The starting design was an 88-residue helical minibinder that lay against an L,D-transpeptidase from Actinomycetaceae, mainly through its first two helices. No binding was measured, and all structures and effects described here are computed predictions.

Target sequence: MSTGWSQVGGTWNYFDRWKGFWVSDRAGFEADWNYAKSLYSPTNYLVVVDTNAPHCMTFYWADGSWQPLTDMPCSVGKPSTPTITGTFTIKNRGRSFGHGYTAYWWTQFSGDYLFHSVLYYEGTYTIMDGTLGGHVSHGCVRLRYEDAKWLHDTIPSGTYVTIY

Starting design: QEEEEMEEIDILVDLMSELTKKGSKFFQTFGGYNAFREFIYSLPDDEEARKIRKELRDLYKKYKNGMSEEEFDKEIEKVLEKIKKRRQ

Along binder helix 1, M6, I9, V13, M16 and T20 covered a target surface running from Y125 and Y145 to W150 and T154, while binder D10, D14, S17 and K21 added polar contacts. From helix 2 and the loop after it, binder F30 touched target V23, Y33 rested on target L69, T70 and W150, and R37 and Y41 engaged target D147. Each new design was made from the running best, initially the starting design, and compared with it.

The first swap, F30P in binder helix 2, was predicted to be strongly deleterious. The phenylalanine had lain against target V23, whereas the proline met target F15 and W22 in a different binding pose. Proline lacks the backbone NH used in helical hydrogen bonding, so it may have distorted this part of the binder.

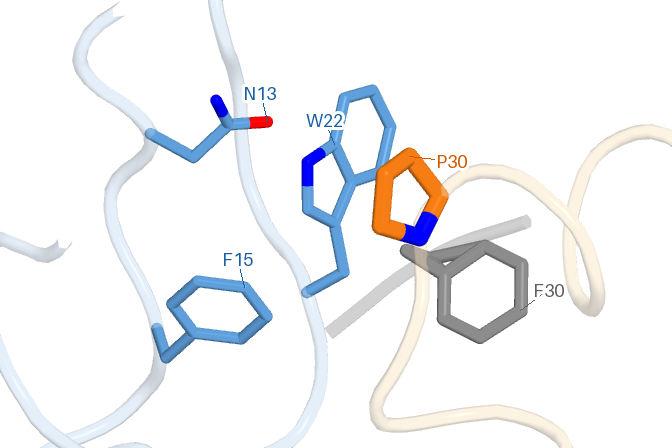
F30P near target N13, F15 and W22, with the old binder laid onto the new pose, the old side chain gray, the new one orange and target residues blue. Only one of the repeated predictions is pictured each time, with dashes for its possible hydrogen bonds; the description keeps to bonds found in a majority of the models.

With F30P/R87F, the modelled interface deteriorated severely. No reliable placement of the binder emerged. Binder R87, in helix 4, had made no lasting contact with the target, and the proline alone was enough to explain a poor result.

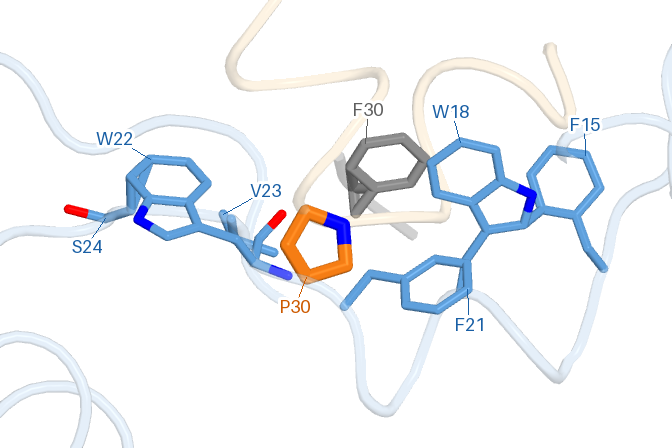
F30P near target F15, W18, F21, W22, V23 and S24, with the variant laid onto the earlier pose.

F30P/R50K was predicted to destabilize the complex greatly. The binder again changed pose, with P30 against target F15 and W22. Binder position 50, in helix 3, stayed off the interface as either basic residue, and this conservative swap did not compensate for the proline.

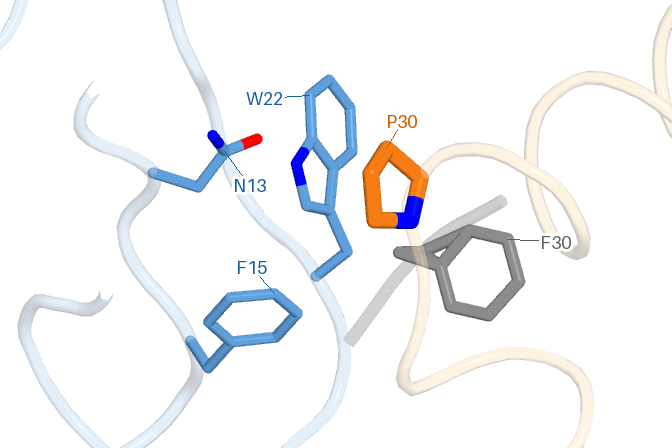
F30P near target N13, F15 and W22, with the old binder laid onto the new pose.

The design carrying Y41K/L80M was predicted to be deleterious. In its loop, binder Y41 had covered target R144, E146 and D147 and hydrogen bonded to D147. The lysine formed a salt bridge with E146, but lost D147 and brought a positive charge close to R144, and the pose shifted. A neutral ring may suit this patch of mixed charge better, although an effect of M80, away from the target in binder helix 4, could not be excluded.

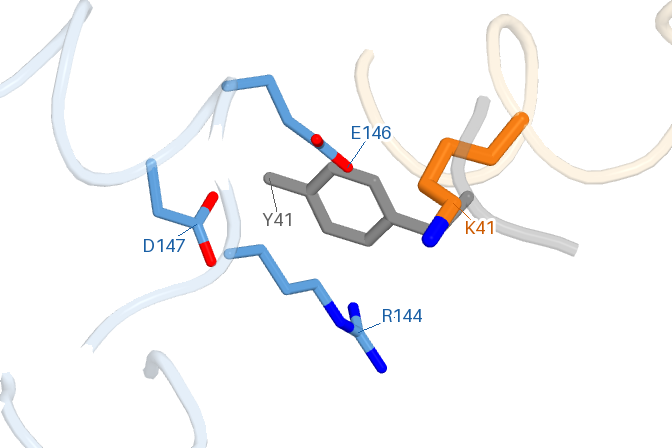
Y41K beside target R144, E146 and D147.

D14P/L80W was predicted to be highly damaging. Binder D14, in the middle of helix 1, had formed a salt bridge with target K149, which the proline merely touched. The pose shifted, and binder M16 lost its packing and T20 its hydrogen bond with target W150. A disturbed helix and a missing ion pair were plausible causes, but the bulky W80 might also have strained the binder without contacting the target.

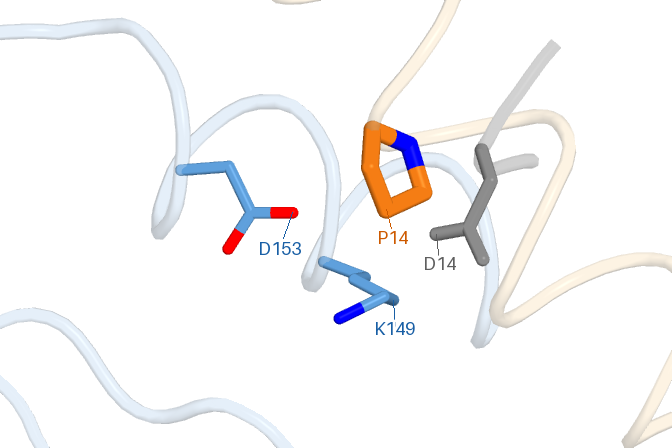
D14P beside target K149 and D153.

For K21R, in binder helix 1, the predicted effect was neutral. Despite a shift in pose, arginine kept the hydrogen bond that lysine had made to the backbone of target D153, suggesting that either long donor could serve. The starting design remained the running best.

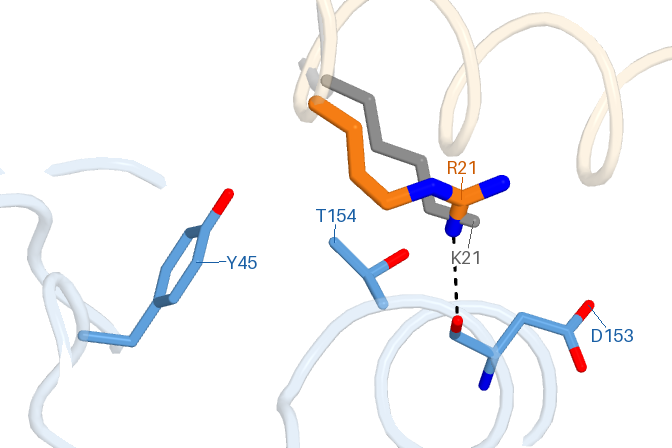
K21R beside target Y45, D153 and T154.

L43D was predicted to be beneficial, and this design became the running best. Neither leucine nor aspartate at this binder loop position made steady contact with the target. The pose shifted and binder Y41 lost its packing against target R144, but the contacts did not explain the gain. An indirect effect through the loop was possible.

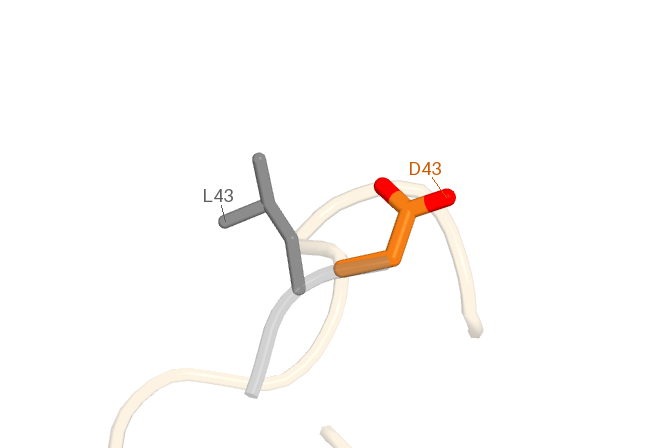
L43D, with the old binder laid onto the new pose and no target residue close enough to be drawn.

The modelled interface improved when E2D/F30V was added, and both swaps were carried forward with L43D. In the running best, binder F30 had come to rest on target P68, T70 and D71. Valine kept these contacts and also reached target F29 as the pose shifted, so a compact hydrophobic group may have fitted more closely. At the start of binder helix 1, the shorter D2 only grazed target Y125 and T126, where E2 had packed and hydrogen bonded. This design alone could not separate the two effects.

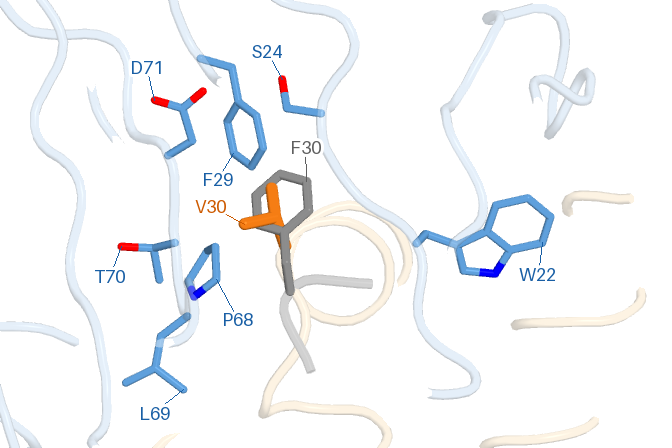
F30V among target W22, S24, F29, P68, L69, T70 and D71.

The reversion D2E was predicted to be neutral. Glutamate recovered the packing on target Y125 and the hydrogen bond to target T126, so these contacts apparently mattered little. By inference, F30V accounted for the preceding improvement. The running best retained D2.

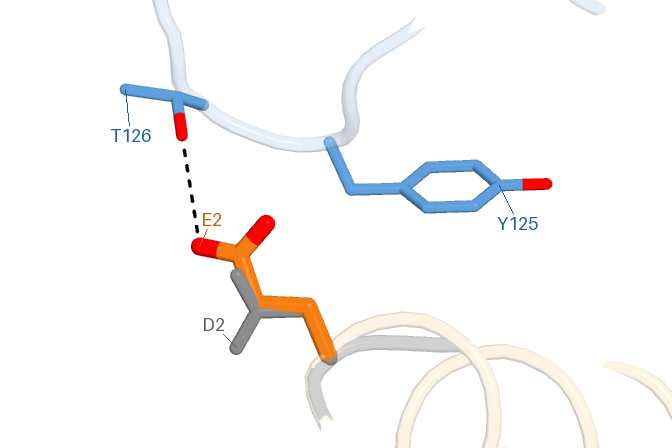
D2E beside target Y125 and T126.

D2E/R50K likewise left the modelled interface about as good as before. Binder E2 lay on target Y125 and hydrogen bonded to both the side chain and backbone of T126, while binder K50 remained clear of the target. Additional bonds at this helix end, where residues are often mobile, again brought no advantage, and neither swap was kept.

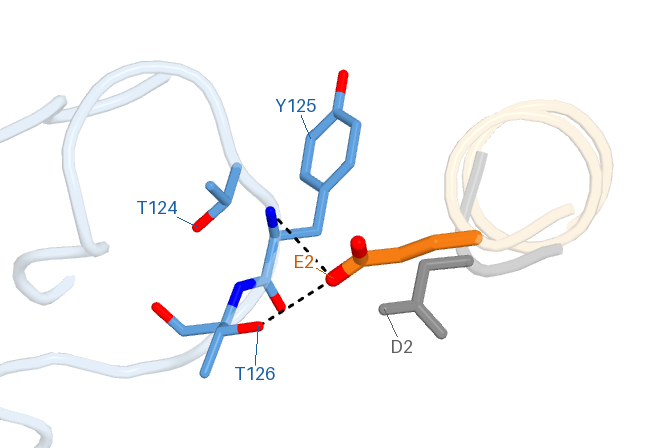
D2E beside target T124, Y125 and T126.

Q28V, in the binder loop before helix 2, was predicted to be tolerated without benefit. Valine leaned on target Y60 as glutamine had, suggesting that the amide was dispensable. Elsewhere, binder R37 moved its salt bridge from target D147 to E146. The running best was unchanged.

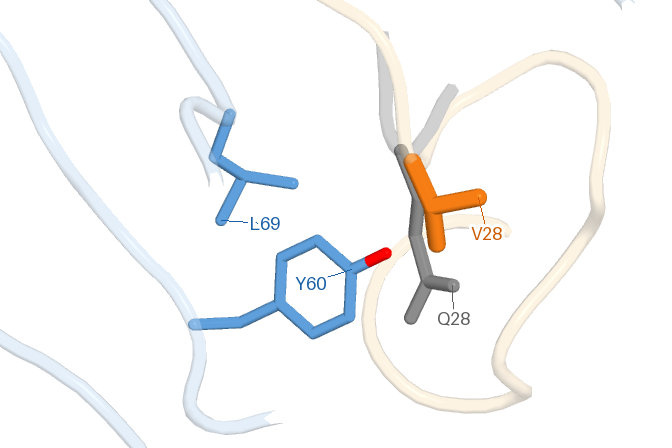
Q28V beside target Y60 and L69.

The predicted effect of Q28N/V30A was also neutral, and the pair was not carried forward. The shorter binder N28 only brushed target Y60 and L69. Binder A30 gave up target F29, T70 and D71, but sat against V23, P68 and L69 and made a backbone-to-backbone hydrogen bond with P68. At least in this pairing, position 30 needed little bulk, supporting the inference that proline's harm came from its backbone geometry.

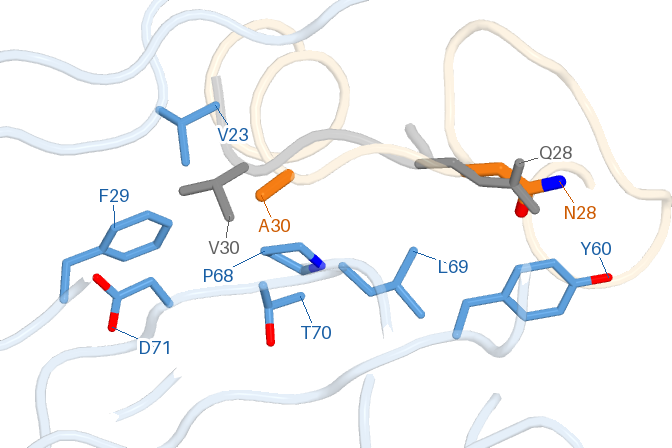
V30A and Q28N among target V23, F29, Y60, P68, L69, T70 and D71.

With I9F, in binder helix 1, the modelled interface neither improved nor deteriorated appreciably. Isoleucine had made only marginal contact with target Y145 in the running best, and the larger ring reached both Y145 and E146. However, the pose shifted, separating binder E3 from target Y125 and binder M16 from target W150. These losses may have offset the new packing, and I9 was retained.

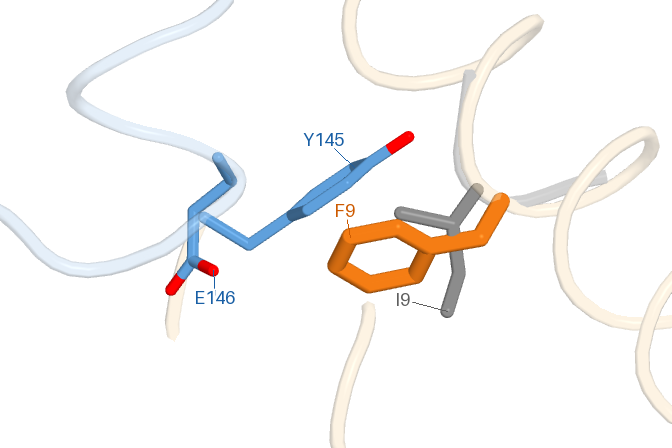
I9F beside target Y145 and E146.

D14Q/R37E was predicted to destabilize the complex severely. The binder could no longer be placed with confidence. Binder D14 had paired with target K149, and binder R37, in helix 2, with target D147. Although each also lay near a like charge, target D153 and R144 respectively, removing both salt bridges and pointing a glutamate toward the acidic E146 and D147 probably outweighed any relief. The share due to each swap was unresolved.

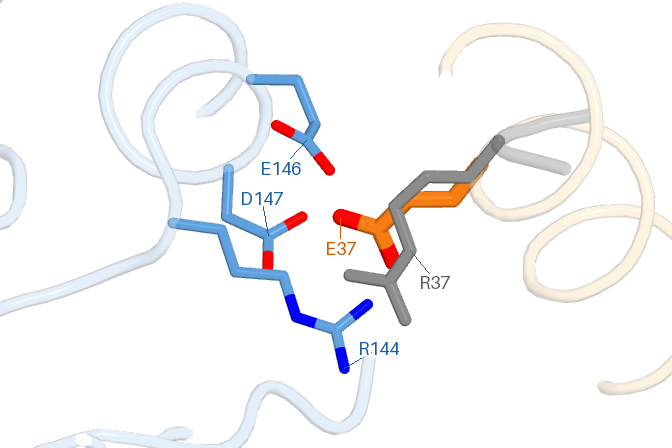
R37E near target R144, E146 and D147, with the variant laid onto the earlier pose.

On its own, V13E was predicted to be strongly deleterious. Binder V13 had nestled among target E146, K149 and W150 at the center of the helix 1 interface, and with glutamate no dependable pose was found. Although K149 offered a possible partner, enclosing a carboxylate between the tryptophan ring and another acid was probably too costly.

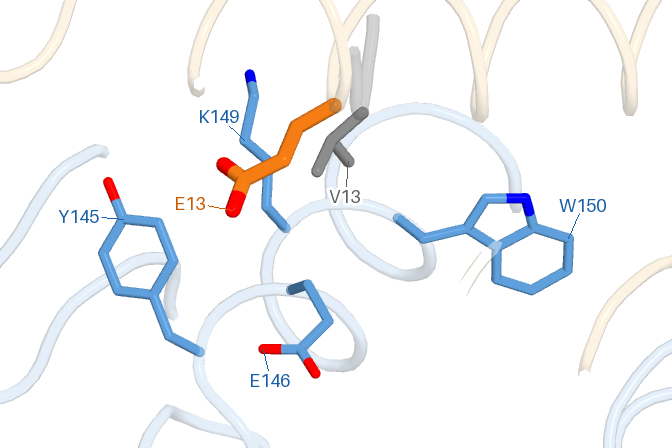
V13E near target Y145, E146, K149 and W150, with the variant laid onto the earlier pose.

Y33L, in binder helix 2, was predicted to be damaging. The tyrosine had packed against target T70, D147 and W150 and hydrogen bonded to D147. Leucine touched target L69, T70 and W150 but could not make that bond, and as the pose shifted, binder V30 lost contact with target F29. The site appeared to favor a ring with a polar tip over a purely aliphatic group.

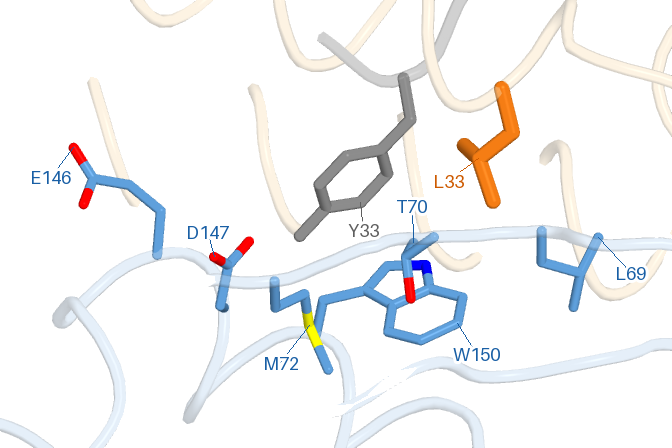
Y33L among target L69, T70, M72, E146, D147 and W150.

The best design overall carried E2D/F30V/L43D. Its interface was modelled with confidence and was predicted to improve on that of the starting design.

Final design: QDEEEMEEIDILVDLMSELTKKGSKFFQTVGGYNAFREFIYSDPDDEEARKIRKELRDLYKKYKNGMSEEEFDKEIEKVLEKIKKRRQ

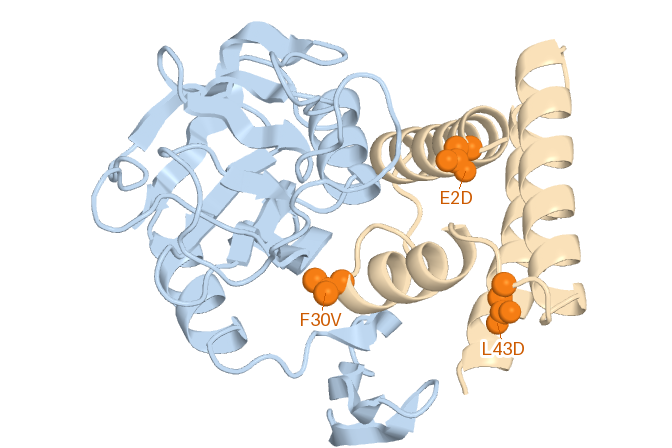
The whole final complex, with the target pale blue, the binder pale orange and the side chains that differ from the start shown as orange spheres.

Taken together, the predictions favored a binder that covered target W150 with V13, M16, T20 and Y33 and surrounded this core with matched polar groups. Binder position 13 called for a small nonpolar side chain, and position 33 for an aromatic one able to hydrogen bond to target D147. Valine was preferred to phenylalanine at binder position 30, beside target F29 and P68. On the weaker evidence of paired swaps, the binder was best served by an acid at 14 facing target K149, a base at 37 facing target E146 and D147, and tyrosine at 41 over target E146. Aspartate at binder position 43 helped without touching the target, while binder positions 2, 9, 21 and 28 accepted the alternatives tried. The predictions argued against proline in the contacting helices, a negative charge at position 13, leucine in place of Y33, and giving up both salt bridges together.